The target is a PadR family transcriptional regulator, possibly just one domain of it, from an unclassified member of Candidatus Bathyarchaeota. The site spans helices and strands where aromatic rings and prolines lie among many arginines. All the structures and outcomes here were computed, and none was measured in an experiment.

The target sequence: MLSDDCDIGDDLRRRLYRAFLDVFLLRLIDEEPRWGYRLMEILRDRYGLRVGPPVLYPLLSSLERRGMVEGFDVHVGGRRRKVYQLTSRGRAYMRRFREVVREALDL

The starting design, an 87-residue minibinder: MSKKILKKFKKEANKYLKKFKKKYKKVKKKNGEKFEDELAEFQLDYEELIKWLRDLLGRPPTEEEVEAFFDYLDDAYSNFMDEVEDQ

Modelled complex:
């Protein structure tokens, strides 16, 4: 595969991830319950996205208000962290997203 | 982890938190729910935070140190979001 094809795929991938960051967050949370630091780390490592707290936390709050995730407190070493887990509504939303993409692309 | 380093981290993190809170309220009032693009202009992303922490320590942070610093950020941002969204 040529270098130019790899560069084009990376650009399209980043644009897709940014446009649907909420869906990809739900996907990460579906794998296992996660907290903000872990989400930011995985977004960087897996998707090449440099996301910080000013972007992440408003988005997580929005997902929680919409019933897609539930947050709960976990205490580790005397410190509090908010961990998110996926709801059935969140799983249904991800299934619907996949259907919409498949239909849009005639897959 | 050194109390001195943690105090320095919290002091600097609070400056960015104050800027974020002011910007968030302004953007939310203007745009309602569609504000992610305007918030993305902040320079406090994951890579900058790790670089900042490394600078404070004078060496690469351990995973445990990164988690401790992010515990503080998680508490601060999560509490603010809960407070502002209850309105």
């Amino acid at each position: 595969m040529l270098s130019d094809d790899c560069d084009i795929g990376d650009d399209l991938r980043r644009r897709l991830y940014r446009a649907f960051l909420d869906v990809f967050l739900l996907r990460l949370i579906d794998e296992e319950p996660r907290w903000g630091y872990r989400l930011m780390e995985i977004l960087r490592d897996r998707y090449g996205l440099r996301v910080g707290p000013p972007v992440l936390y408003p988005l997580l709050s929005s997902l929680e208000r919409r019933g897609m995730v539930e947050g709960f407190d976990v205490h580790v070493g005397g410190r509090r962290r908010k961990v998110y887990q996926l709801t059935s509504r969140g799983r249904a939303y991800m299934r619907r997203f996949r259907e919409v993409v498949r239909e849009a692309l005639d897959l | 982890m050194s109390k001195k380093i943690l105090k320095k981290f919290k002091k600097e993190a609070n400056k960015y938190l104050k800027k974020f809170k002011k910007k968030y309220k302004k953007v939310k009032k203007k745009n309602g729910e569609k504000f992610e693009d305007e918030l993305a202009e902040f320079q406090l992303d994951y890579e900058e935070l790790i670089k900042w922490l490394r600078d404070l320590l004078g060496r690469p942070p351990t995973e445990e140190e990164v988690e401790a610093f992010f515990d503080y950020l998680d508490d601060a941002y999560s509490n603010f979001m809960d407070e502002v969204e209850d309105q």

The binder's long fourth helix lay along target W35, Y37, Y57 and the basic stretch from R79 to K82, while its other helices reached P53, P54, P58 and R44. Each candidate was made by editing the reference, the best binder so far, and was then compared with it.

The first candidate changed Y to F at position 46 and D to K at position 74. Y46 had rested against target Y37, M40, E41 and R44, with hydrogen bonds to R44 and, through its backbone, V51. D74 had touched target W35, Y57 and R81, hydrogen bonding to Y57 and the backbone of K82. Predicted binding got far worse. No reliable pose emerged, so there were no new contacts to read, though a lysine so near target R81 and K82 might be repelled.

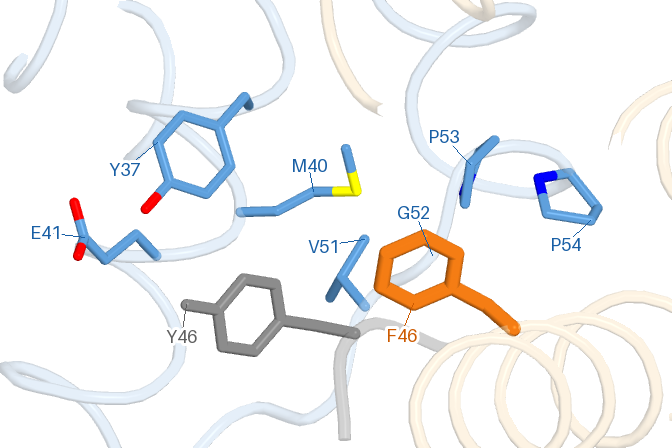
Y to F at position 46, laid onto the earlier pose near target Y37, M40 and E41, with the old side chain gray, the new one orange and target residues blue. These views use one predicted model apiece and draw its polar contacts as dashes; only those that persist from model to model count as bonds in the text.

The next candidate made Y to F at position 46 alone, removing the hydroxyl from the ring beside target Y37, M40, E41 and R44. Relative to the reference, predicted binding improved, and this became the new reference. F46 kept those neighbors without either hydrogen bond, while binder Y72 reached target R79 and binder S78 engaged R80 and K82. Ring packing seems to matter more here than polar bonding. The result also pointed to K74 as the cause of the earlier collapse.

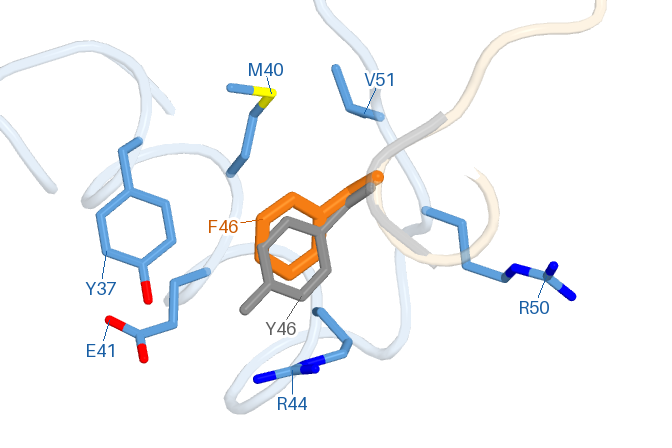
Y to F at position 46, with target Y37, M40, E41 and R44.

Then came V to T at position 66, which touched target Y37, and D to A at position 74, the aspartate bonded to target Y57 and K82. The modelled interface became much weaker. T66 still met Y37, but A74 kept only a contact with Y57, and binder E67 lost its salt bridge to R38. Alanine's side chain cannot hydrogen bond, a plausible cause, although the threonine may have contributed.

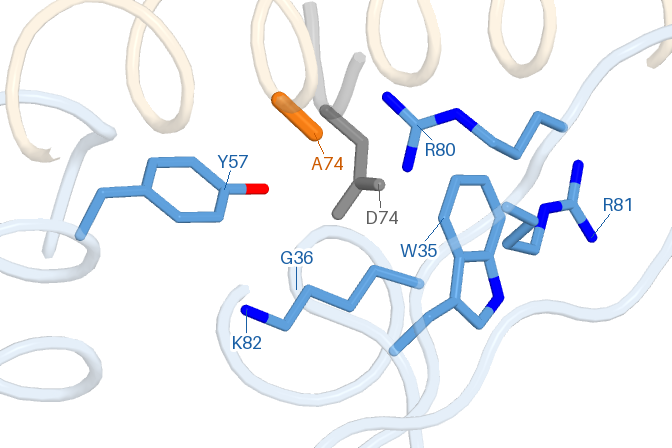
D to A at position 74, with target W35, Y57, R81 and K82.

G to L at position 32 altered a binder loop that had no lasting contact with the target. Predicted binding got worse. The leucine made no lasting contact either, yet the fourth helix lost interactions with target R79, R80 and R81. Glycine allows backbone angles that leucine disfavors, so the effect may have passed through the binder's fold.

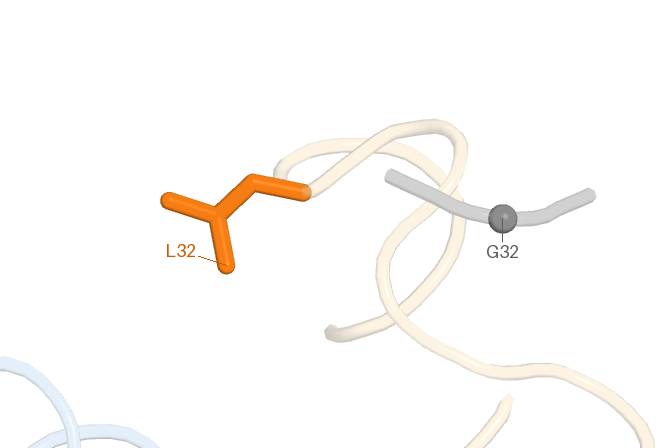
G to L at position 32, with the old binder laid onto the new pose and no target residue close enough to draw.

Another candidate paired V to K at position 66, against target Y37, with M to L at position 81, against target Y57, P58 and S61. Computed binding was essentially unchanged, and the reference stayed. Both new residues kept the old partners. Leucine resembles methionine in size and greasiness, and lysine's carbon stem can probably lie along a ring much as valine does.

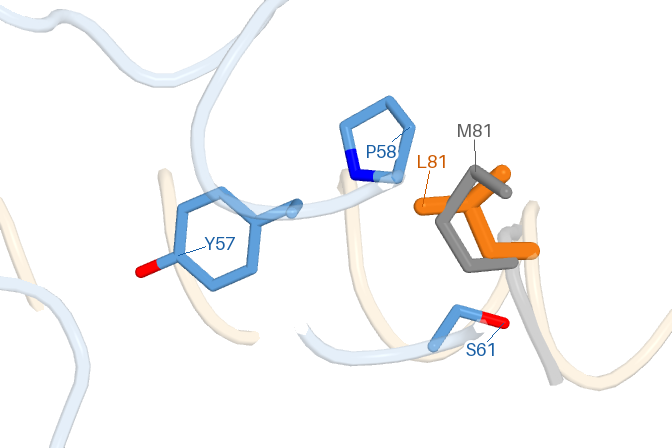
M to L at position 81, with target Y57, P58 and S61.

F to Y at position 42 came with F to L at position 70. In the reference, F42 had no consistent target contact, while F70 nestled against W35, Y37 and M40. The predicted interface became far weaker. Y42 reached target P54, but L70 lost M40, and binder F46 lost M40 and E41. Leucine may be too small to fill the ring's place, though the two edits were not separated.

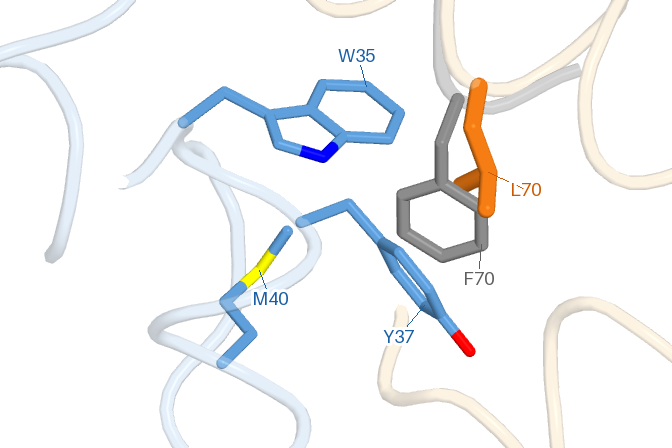
F to L at position 70, with target W35, Y37 and M40.

Next were A to D at position 68, which touched target R79, and D to V at position 74, beside target W35, Y57, R81 and K82. Predicted binding got much worse. The complex had no trustworthy pose to inspect. Valine offers neither the charge nor the hydrogen bonds of aspartate, which could explain it, but D68 was never tried alone.

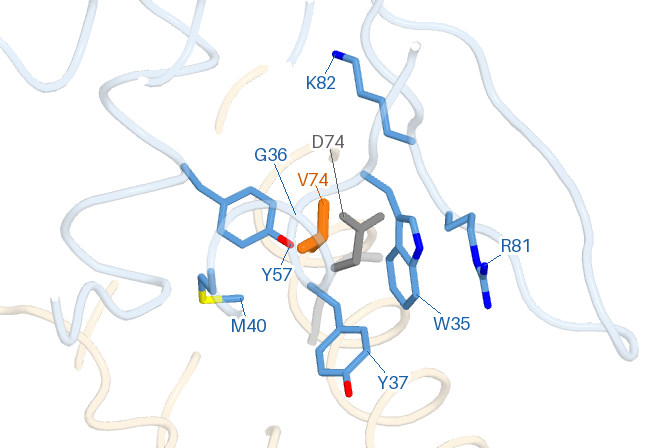
D to V at position 74, laid onto the earlier pose near target W35, Y57, R81 and K82.

E to I at position 67 and D to Y at position 75 replaced two acids. E67 had touched target W35 and Y37 and formed salt bridges with R38 and R81, while D75 had paired with R80. Against the reference, modelled binding deteriorated. I67 still met both rings and Y75 leaned on R80, but the salt bridges were gone. On so basic a surface, packing apparently could not replace charge.

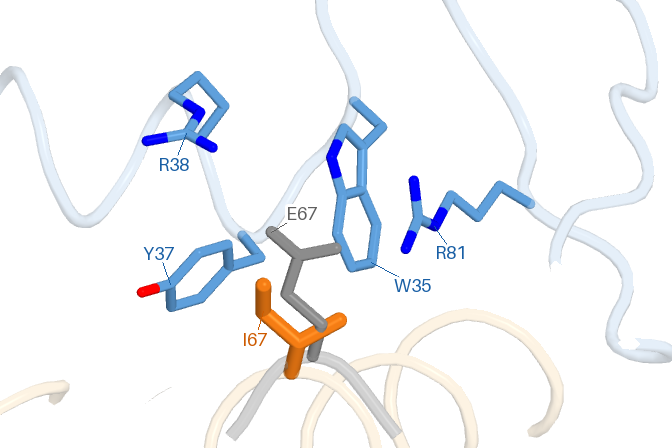
E to I at position 67, with target W35, Y37, R38 and R81.

F to Y at position 70 added a hydroxyl to the ring lying against target W35, Y37 and M40. The interface was predicted to become weaker. Y70 kept those partners, but binder F46 lost M40 and E41, and binder E47 lost its packing against R44. The hydroxyl may have crowded a snug, largely nonpolar spot and shifted the neighboring helix.

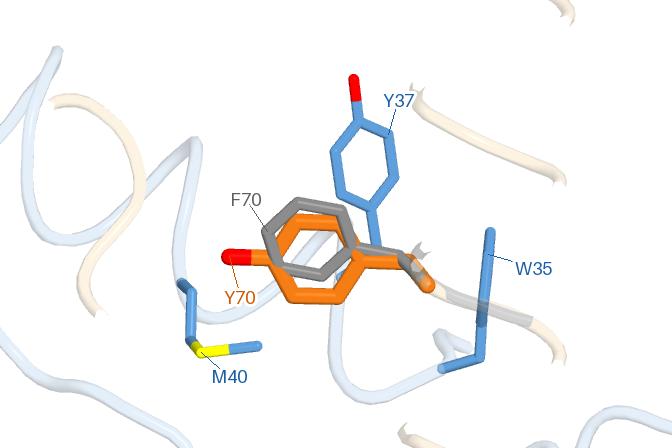
F to Y at position 70, with target W35, Y37 and M40.

One candidate combined L to F at position 6, which only grazed target R79, with D to L at position 45, which had a salt bridge to target R50. Predicted binding stayed about where it was, and neither edit was kept. Neither new residue held a target contact, and binder F46 lost several partners. Binder Q43 gained a hydrogen bond to the R50 backbone, perhaps compensating, but the contacts do not fully explain the tie.

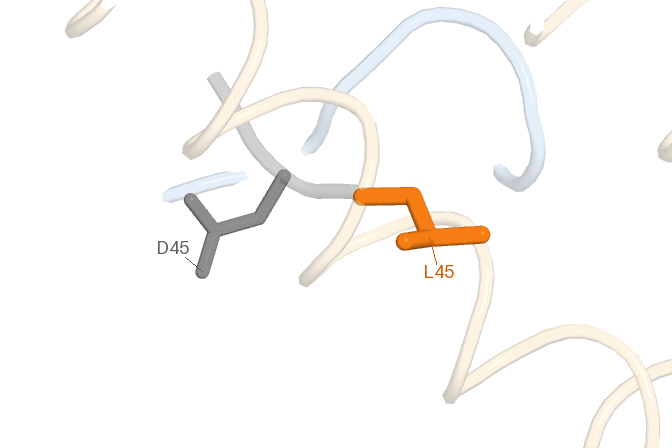
D to L at position 45, with the old binder laid onto the new pose and no target residue near enough to show.

F to Y at position 46 restored the tyrosine beside target Y37, M40, E41 and R44, together with S to Q at position 78, where serine had touched target K82 and hydrogen bonded to R80. Computed binding deteriorated. Y46 packed as before without recovering its hydrogen bonds, and Q78 traded R80 for Y57 and a hydrogen bond to Y84. This fit the earlier preference for F46, although the glutamine may also have cost something.

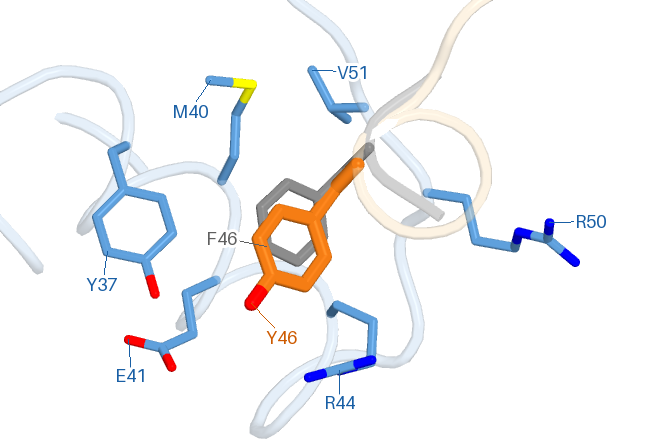
F to Y at position 46, with target Y37, M40, E41 and R44.

V to K at position 66, against target Y37, returned alongside E to D at position 85, which had a salt bridge to target R65. The predicted interface became stronger, and both edits entered the reference. K66 still lay on Y37, while D85 kept the salt bridge, packed against R65 and added a hydrogen bond to S61. The shorter acid seems well placed to reach both partners. Since K66 had appeared in a neutral pair, D85 is the likelier contributor, but it was not tested alone.

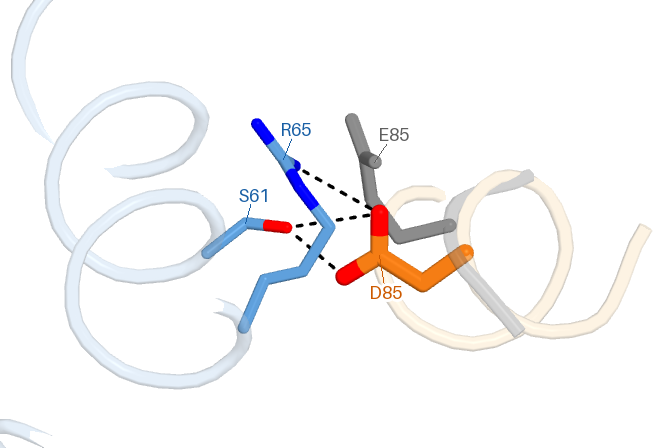
E to D at position 85, with target S61 and R65.

A to R at position 40, which just brushed target V55, was joined by D to Q at position 74, the aspartate bonded to target Y57 and K82. Predicted binding got far worse. R40 settled against V55. Q74 kept the bond to the K82 backbone but lost the one to Y57, along with its contacts to W35 and R81. A longer, neutral amide probably fits this spot less well than a short acid.

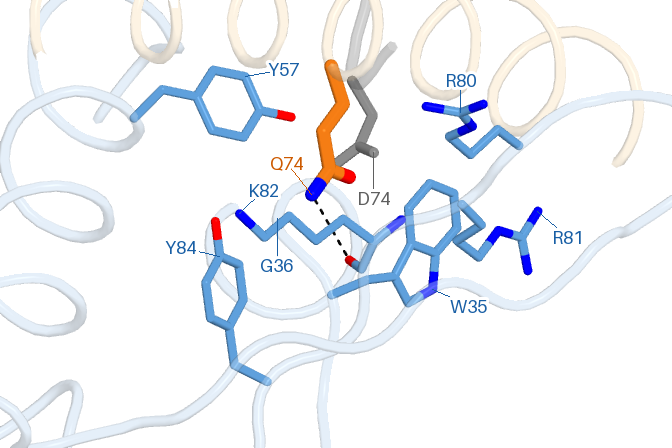
D to Q at position 74, with target W35, Y57, R81 and K82.

A to R at position 40 was then made alone, replacing the alanine at the edge of target V55. Modelled binding remained about the same, so the reference stood. The arginine only skimmed target R18 and V55, suggesting a roomy rim position. That left Q74 as the likely source of the preceding loss.

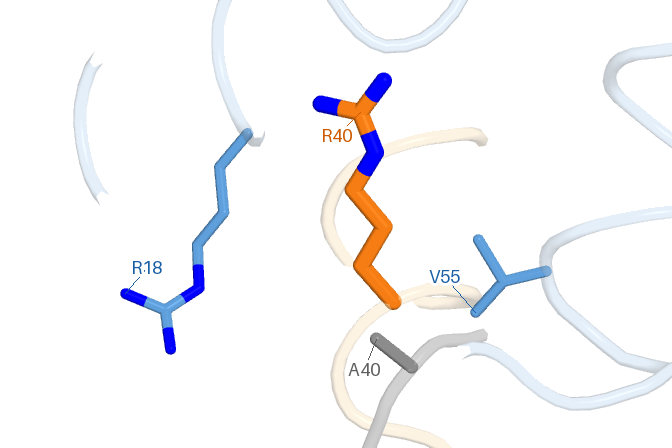
A to R at position 40, with target R18 and V55.

A to R at position 40 also appeared with A to I at position 68, the two alanines having lightly touched target V55 and R79 respectively. The predicted interface became neither stronger nor weaker, and the edits were not kept. R40 now packed against V55 and I68 against R79. These contacts may be too exposed to add much.

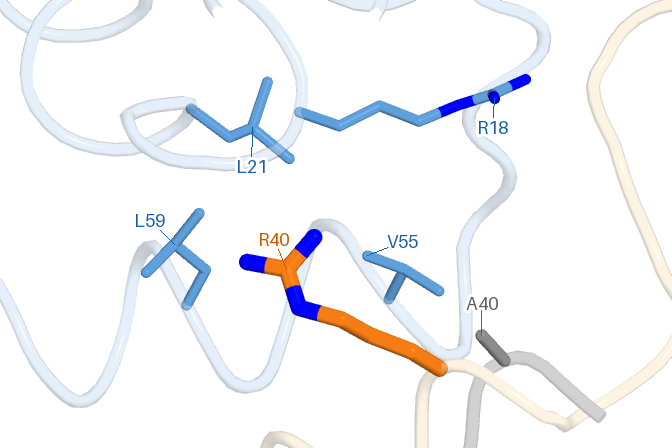
A to R at position 40, with target R18, L21, V55 and L59.

L to F at position 44 enlarged a binder loop residue that rested on target P54. Predicted binding got worse. F44 made only glancing contact with target G52, P53 and P54, and binder Y72 lost R79. The rigid ring presumably could not settle against the proline as leucine had.

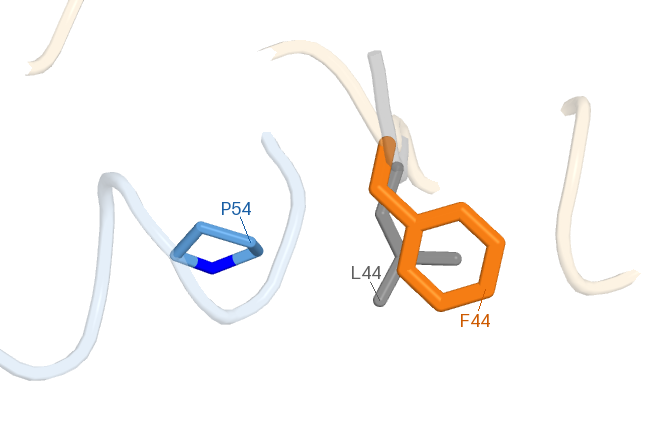
L to F at position 44, with target P54.

The best design overall carried Y to F at position 46, V to K at position 66 and E to D at position 85. Its predicted binding was far better than the starting design's, with a confidently modelled interface.

Its sequence: MSKKILKKFKKEANKYLKKFKKKYKKVKKKNGEKFEDELAEFQLDFEELIKWLRDLLGRPPTEEEKEAFFDYLDDAYSNFMDEVDDQ

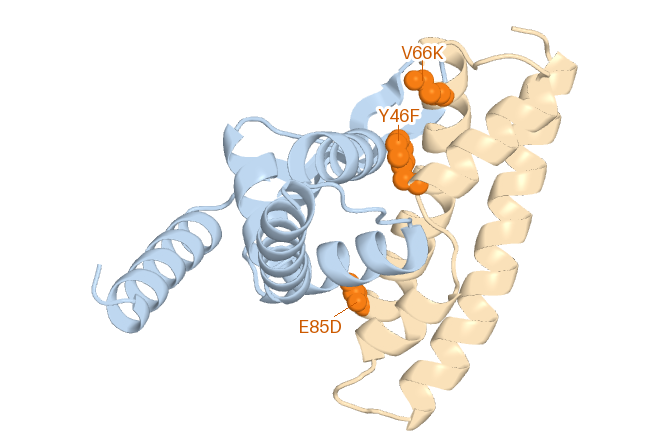
The whole final complex, with the target pale blue, the binder pale orange and the side chains that differ from the start as orange spheres.

For this target, the predictions favor a nonpolar center bordered by acids. Binder positions 46 and 70 did best as phenylalanine, beside target Y37 and M40, and leucine suited position 44 against P54. Position 74 appears to need aspartate, bonded to target Y57 and the K82 backbone, since every candidate replacing it fared far worse, though each also carried a second edit. Acids at 67 and 75 complement target R38, R81 and R80, and aspartate at 85 reaches both S61 and R65. Positions 40, 45, 66, 68 and 81 tolerated at least some change. The predictions argue against adding hydroxyls to the central rings, exchanging the fourth helix's acids for hydrophobic residues, and putting bulk in place of the loop glycine at position 32.